# Side-chain substitutions in a minibinder for a Natrialbaceae UspA domain-containing protein

Target sequence: MVIIAAVDQTEPNDDVVREGRRLADAFGAPLHVVHALDRSTFIELERGQVEDEGETVPLEEVRGMGQTIASEALERIGVEGTPVGLVGEPAEEIIDYADRNDASHIVLGGRSRSPVGKALFGSVTQSVLLNTSRPVVSVHNEEA

Starting binder, 83 residues: GLRVYIFNAYEPSEEGYQFIKRSFEEYERAFKEQARDFLENGGSEEEAEELLENFEEYQLLKRLYRKYERLYKAYVRREAANQ

Backbone model:
């Protein structure tokens, strides 16, 4: 049984990790900080370009970048946890990882802004909420 | 400050339900106003792309609201039956 905190490359990852650590302490469970990254996004980040047909990237490189992102989120806060890189569509991979590890909670960040000016769940959070029956914790920072 | 909402499919809370409901209703109102303004007055290609992105987000939030509404109402009925 674990607490999962899913982070992305932007704010508010710090609050997500802090809430994950708080829950992990409260339940006496390990904290896993995860970042899911698909190959197309990895290539865009590395090269600033869309993936070309036939282009291959070793799955371990994609996983490694995700793990590094998760590790850096833990280091910024200075809390203990296990950084995990996942490869694939973020919502699907987060749910699958939670199922494999029998997660008690999935912690995700909310958006502070949407195109119509209201703070809402991000698309990954909405997809996770739609497709899991596990408890989901959504963290919103209204004044940062 | 920090606000935290917990969404449990088996024991949905009124607070979580009301948050999703308010979020959806506010988004729906704003989106429909934006769509109406665009259809009546036109807009740039950039504004059209923004409207399409907002429509996709609106559809996702609508699905989420309908799902959580069903879960919450079913839970309330189960709790009433167990009283």
């Amino acid at each position: 049984m674990v607490i999962i905190a899913a982070v992305d490359q932007t704010e508010p990852n710090d609050d997500v990790v802090r809430e994950g650590r708080r829950l992990a302490d409260a339940f006496g469970a390990p904290l896993h900080v995860v970042h899911a990254l698909d190959r197309s996004t990895f290539i865009e980040l590395e090269r600033g370009q869309v993936e070309d047909e036939g282009e291959t990237v070793p799955l371990e490189e994609v996983r490694g970048m995700g793990q590094t992102i998760a590790s850096e989120a833990l280091e910024r806060i200075g809390v203990e946890g296990t950084p995990v890189g996942l490869v694939g569509e973020p919502a699907e991979e987060i749910i699958d990882y939670a199922d494999r590890n029998d997660a008690s909670h999935i912690v995700l960040g909310g958006r502070s802004r949407s195109p119509v000016g209201k703070a809402l769940f991000g698309s990954v959070t909405q997809s996770v909420l739609l497709n899991t029956s596990r408890p989901v914790v959504s963290v919103h920072n209204e004044e940062a | 400050g920090l606000r935290v909402y917990i969404f449990n499919a088996y024991e949905p809370s009124e607070e979580g339900y009301q948050f999703i409901k308010r979020s959806f209703e506010e988004y729906e109102r704003a989106f429909k106003e934006q769509a109406r303004d665009f259809l009546e007055n036109g807009g740039s290609e950039e504004e059209a792309e923004e409207l399409l992105e907002n429509f996709e987000e609106y559809q996702l939030l609508k699905r989420l609201y309908r799902k959580y509404e069903r879960l919450y109402k079913a839970y309330v009925r189960r709790e009433a039956a167990n009283q």

The site on the UspA domain-containing protein comprised a strand (Val136–Glu142), a loop (Gly117–Phe121), the helix bearing Gln126, Leu129 and Leu130, and the acidic Asp15 and Glu19. The binder's first strand paired with the target strand through backbone hydrogen bonds, while its helix 1 met the loop and its helix 2 met the target helix. All structures and binding effects were computed, and none was tested experimentally. Each mutant was made from, and compared with, the best design so far.

## Helix 2 and neighboring positions

Given Leu64→Val, the model expected improved binding. Leucine had contacted target Phe121, Leu129 and Leu130, whereas valine lay against Gln126 and Leu129. Binder Leu60 and Leu61 gained packing with Gln126, and binder Phe7 with Val136, suggesting that the shorter side chain let the surfaces settle together. This mutant became the best design so far.

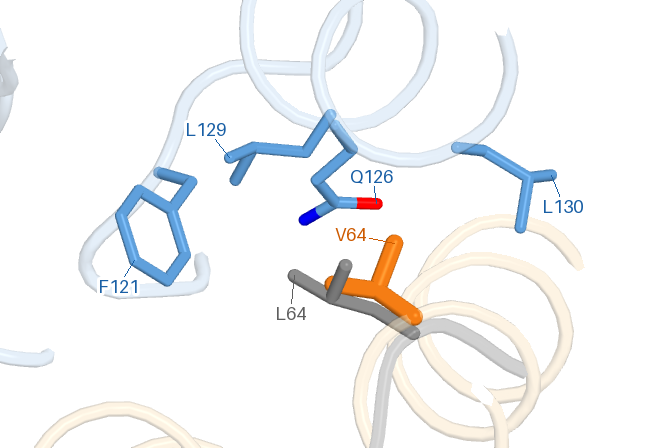
Leu64→Val, with the old side chain in gray, the new one in orange and target Phe121, Gln126, Leu129 and Leu130 in blue. The close-ups each come from a single predicted structure, whose polar contacts are dashed; the text counts only contacts that most of the models share.

Carrying Asn54→Asp, Glu57→Phe and Val64→Leu, the binder was predicted to attach much less firmly. Asp54 formed a salt bridge with target Lys118, and Phe57 replaced a hydrogen bond to the Ala119 backbone with packing against Ala119 and Gln126. Leucine resumed its former contacts, and the Phe7–Val136, Leu60–Gln126 and Ile6–Val137 contacts (binder residue first) disappeared. The reversion probably contributed, but the shares could not be separated. Val64 was kept.

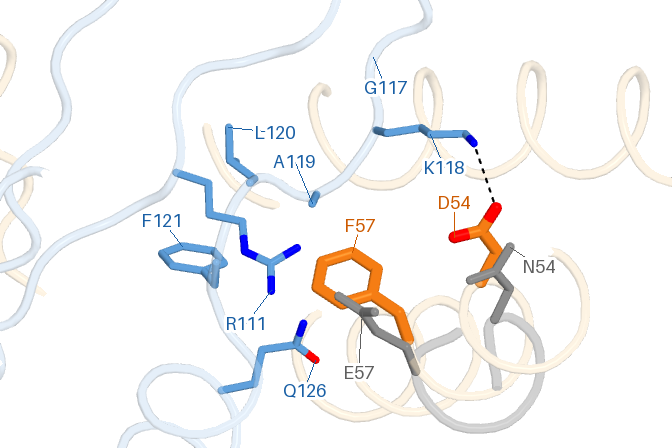
Glu57→Phe and Asn54→Asp near target Lys118, Ala119 and Gln126.

With Leu60→Gly, predicted binding went down. Leucine had rested against target Gln126, which glycine hardly reached. Binder Phe7 and Phe19 also lost contact with Val136 and Phe121, respectively, although helix 1 gained contacts with Val116. Lost packing and glycine's poor helix propensity were both plausible causes, and Leu60 stayed.

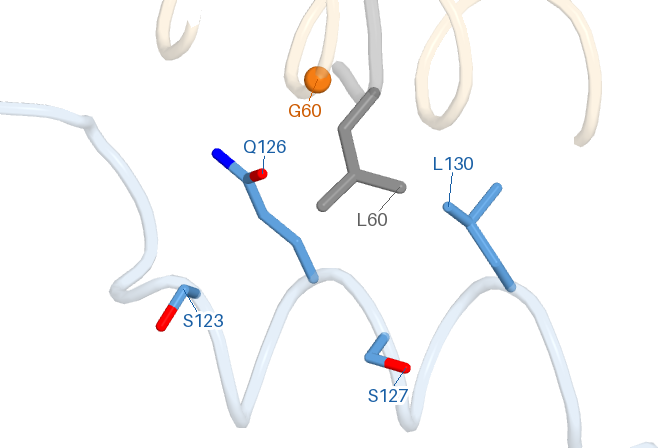
Leu60→Gly near target Ser123, Gln126, Ser127 and Leu130.

Glu26→Lys, Arg63→Leu and Tyr68→Trp together rendered the binder far less potent in the prediction. Position 26 had no persistent target contact with either charge, and Leu63 met target Leu130 as arginine had. Trp68 only grazed Leu129, against which tyrosine had packed, and binder Phe19 lost Leu120. The discarded mutant did not reveal which substitution cost most.

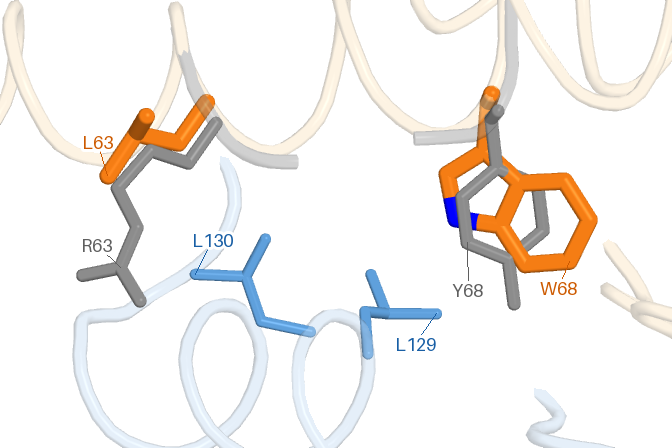
Tyr68→Trp and Arg63→Leu beside target Leu129 and Leu130.

## The loop after the binder strand

Given Tyr10→Asp, expected binding was essentially unaltered. Tyrosine had leaned on target Ser133, whereas aspartate found no lasting partner, so this contact apparently contributed little. With no gain, Tyr10 was retained.

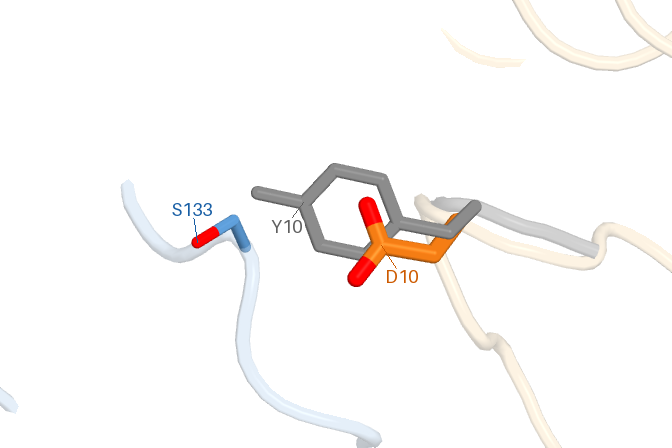
Tyr10→Asp beside target Ser133.

## Positions around the target helix and the Phe121 loop

Carrying Tyr68→Phe, the binder was modeled as attaching much less firmly. Both rings contacted target Leu129, and the only contact lost was between binder Phe7 and Val136. The hydroxyl may have helped position nearby residues, but the contacts did not explain so large an effect. Tyr68 was kept.

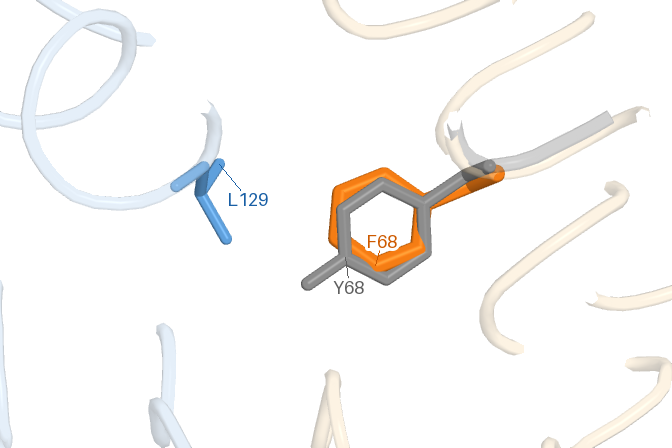
Tyr68→Phe beside target Leu129.

With Val64→His, computed binding fell sharply. Valine had nestled against target Gln126 and Leu129, but the mutant could not be placed reliably on the target. A bulky polar ring probably suited this space poorly, consistent with valine's advantage over the larger leucine. Val64 remained.

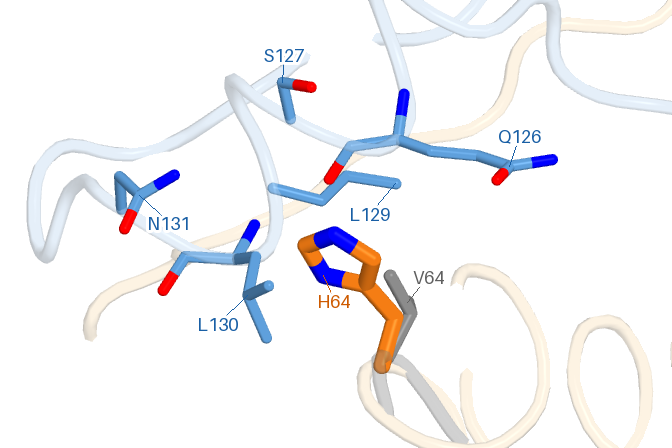
Val64→His, overlaid on the earlier design's pose, with target Gln126, Leu129 and Leu130.

Arg63→Val rendered the binder much less potent, according to the model. Both residues contacted target Leu130, so the contacts offered no explanation. Arginine's long, charged side chain and greater helix propensity may have suited this position better, and it was retained.

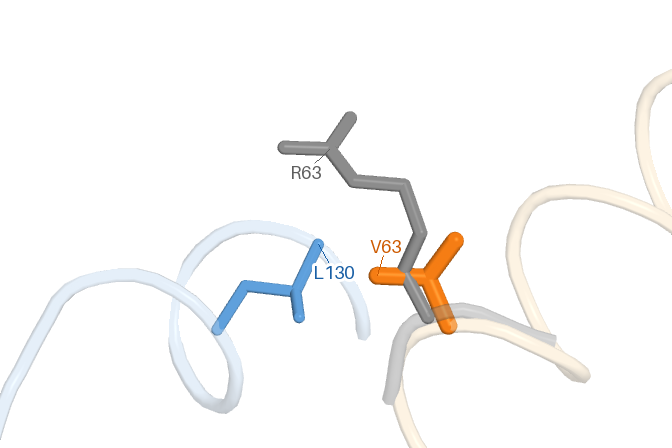
Arg63→Val beside target Leu130.

Given Phe19→Tyr, Leu60→Ile and Arg63→Asn, the model expected greatly diminished binding. Tyr19 kept contact with target Phe121 and His140 and added hydrogen bonds to His140 and the Leu120 backbone, while losing its packing with Leu120. Ile60 still met Gln126, but Asn63 scarcely reached Leu130. Losing arginine was a plausible cause, though it was not isolated here. None of these substitutions was carried forward.

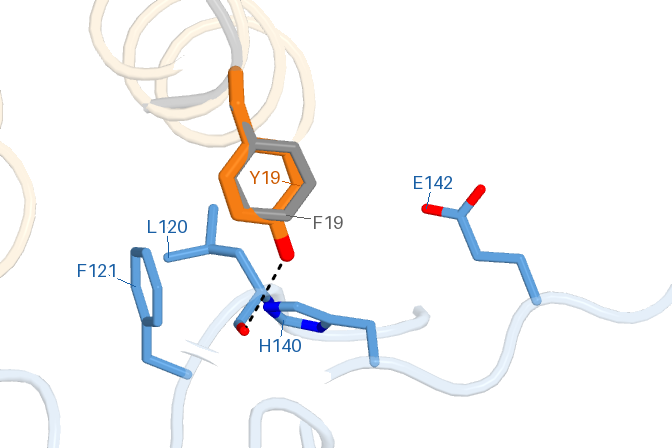
Phe19→Tyr with target Leu120, Phe121 and His140.

Carrying Leu61→Tyr, the binder was predicted to hold the target far less firmly. The backbone hydrogen bond with target Gln126 survived, but the side chain left Gln126 for Ala119 and Phe121, and binder Phe7 lost Val136. The larger ring may have disturbed the fit between the helices, so that its new contacts could not compensate. Leu61 was kept.

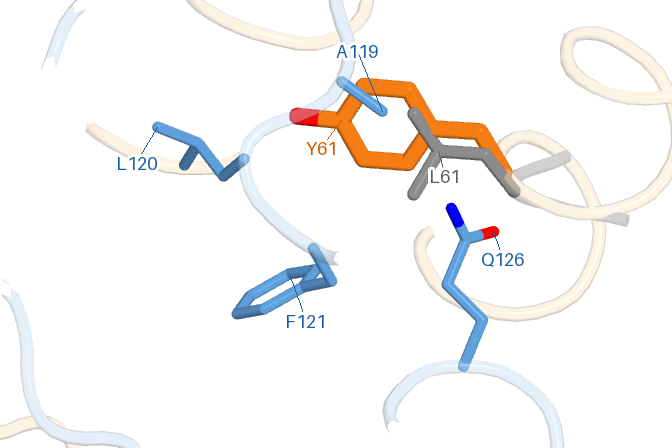
Leu61→Tyr with target Ala119, Phe121 and Gln126.

## The paired strand and flanking helices

With Phe7→Gly, modeled binding went down. The ring had lain among target Phe121, Leu129, Val136 and Ser138, whereas glycine kept only the backbone hydrogen bond with Val136. The binder shifted, and position 2 left Asp15 and Val139 for His140 and Glu142. The ring therefore appeared to anchor the strand, and it was retained.

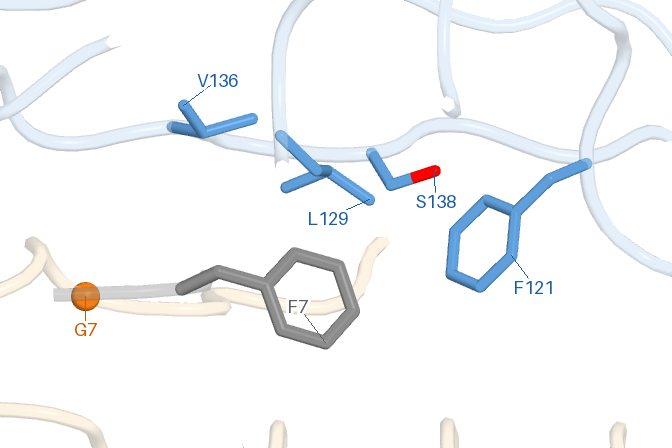
Phe7→Gly among target Phe121, Leu129, Val136 and Ser138.

Leu2→Met, Phe7→Tyr and Phe19→Tyr rendered the binder far less potent by the model's estimate. Met2 preserved leucine's contacts with target Asp15 and Val139. Tyr7 lost side-chain contact with Val136, and Tyr19 hydrogen-bonded to His140 but lost Leu120 and Phe121. Hydroxyl groups may have been unwelcome on this largely nonpolar surface, although neither was tested alone. The mutant was set aside.

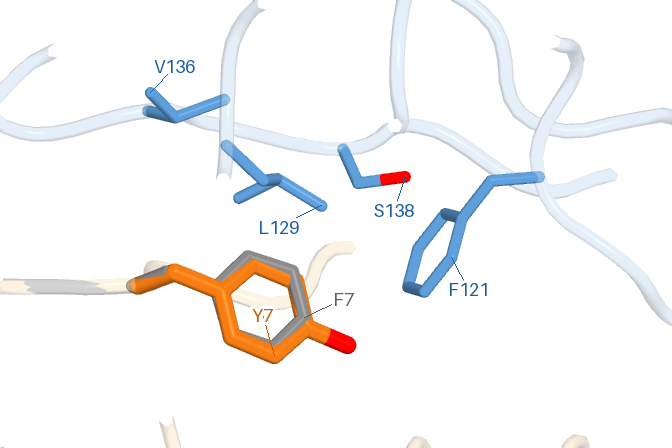
Phe7→Tyr among target Phe121, Leu129, Val136 and Ser138.

Given Val4→Phe, Phe7→Met and Val64→Thr, expected binding was greatly diminished. No trustworthy pose emerged, so new contacts could not be assigned. The mutant added bulk beside target Glu19, removed the ring next to Phe121 and introduced a hydroxyl near Leu129. Any of these could have mattered, and none was kept.

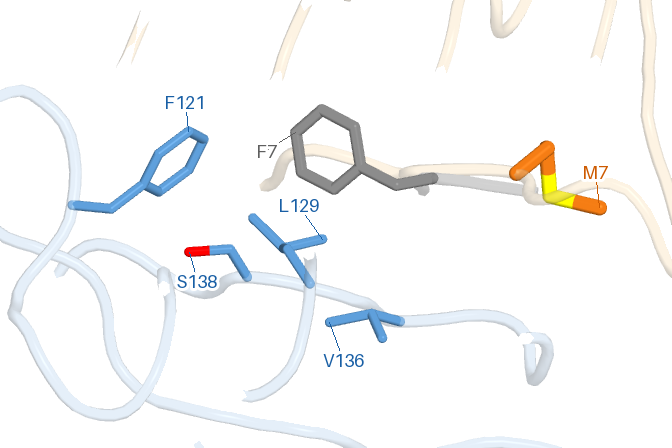
Phe7→Met with target Phe121, Leu129, Val136 and Ser138.

Carrying Leu2→Lys, Ala9→Pro and Tyr27→Phe, the binder was predicted to attach more firmly. Lys2 maintained contact with target Asp15 and Val139 and added a salt bridge to Glu19, complementing this acidic patch. Pro9 reached Arg134 as well as Ser133, perhaps also stiffening the binder loop, and neighboring Asn8 gained Pro135. Phe27 gave up a hydrogen bond to the Gly117 backbone but still covered Gly117–Ala119. Elsewhere, binder Glu57 gained a hydrogen bond to Gln126, and Tyr68 lost Leu129. No substitution could be credited individually, and all three entered the best design so far.

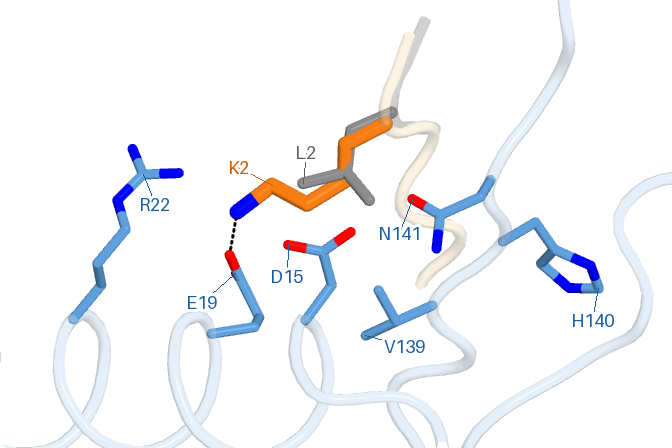
Leu2→Lys with target Asp15, Glu19 and Val139.

With Val4→Ile, predicted binding stayed about the same. Both β-branched residues lay against target Glu19. The salt bridge from binder Lys2 to Glu19 vanished without evident cost, which cautioned against treating it as essential. Val4 was retained.

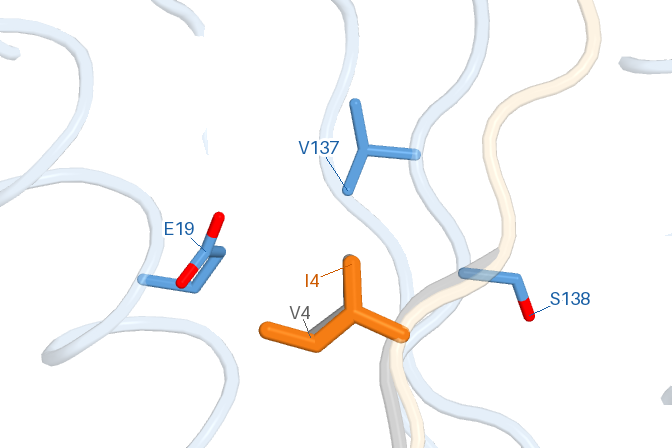
Val4→Ile with target Glu19, Val137 and Ser138.

Phe19→Ile, Glu57→His and Lys67→Ile rendered the binder much less potent in the calculation. Ile19 kept target Leu120 but lost Phe121 and His140. His57 hydrogen-bonded to Gln126 and the Phe121 backbone, but lacked glutamate's salt bridge with Arg111. Ile67 still contacted Leu130, yet could not reproduce lysine's hydrogen bonds to the backbone of Leu129, Leu130 and Thr132. Each loss could have contributed, and the mutant was dropped.

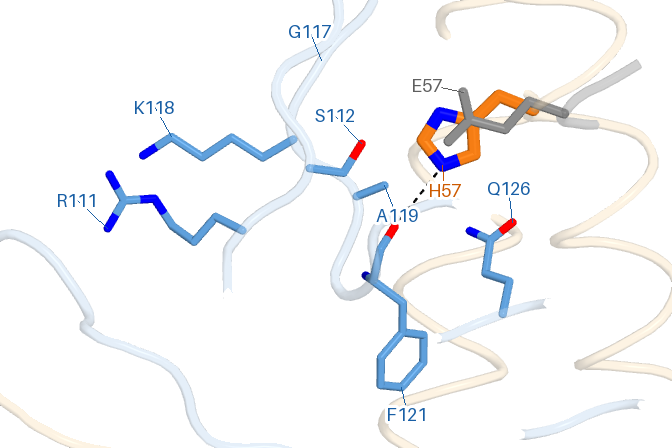
Glu57→His with target Arg111, Phe121 and Gln126.

## The assembled interface

The best design overall combined Leu2→Lys, Ala9→Pro, Tyr27→Phe and Leu64→Val. Its interface was modeled with confidence, and its predicted binding was far better than that of the starting binder.

Final binder: GKRVYIFNPYEPSEEGYQFIKRSFEEFERAFKEQARDFLENGGSEEEAEELLENFEEYQLLKRVYRKYERLYKAYVRREAANQ

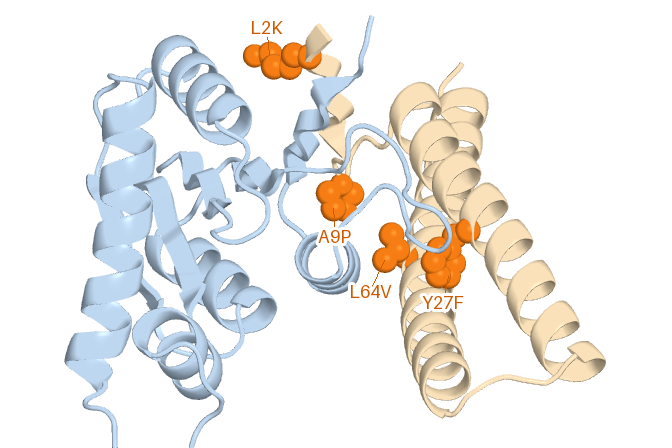
The final complex, with the target in pale blue, the binder in pale orange and side chains that differ from the start as orange spheres.

The predictions favored a binder strand paired with target Val136–Glu142 and anchored by a phenylalanine at position 7, next to target Phe121 and Leu129. Against target Gln126, Leu129 and Leu130, they favored a small nonpolar valine at 64, leucines at 60 and 61, and arginine at 63. Tyrosine was preferred to phenylalanine at 68, for reasons that remained unclear.

Evidence from combined substitutions was less direct. It favored phenylalanines at binder positions 19 and 27 over the target's Gly117–Phe121 loop, proline at 9, and charged residues with suitable partners: lysine at 2 near target Glu19, glutamate at 57 near Arg111, and lysine at 67 near the backbone at the end of the target helix. Position 4 tolerated isoleucine, and position 10 aspartate.

The predictions argued against glycine at 7 or 60, larger side chains at 61 or 64, and shortening Arg63. New hydrogen bonds or salt bridges did not rescue mutants that also gave up nonpolar packing.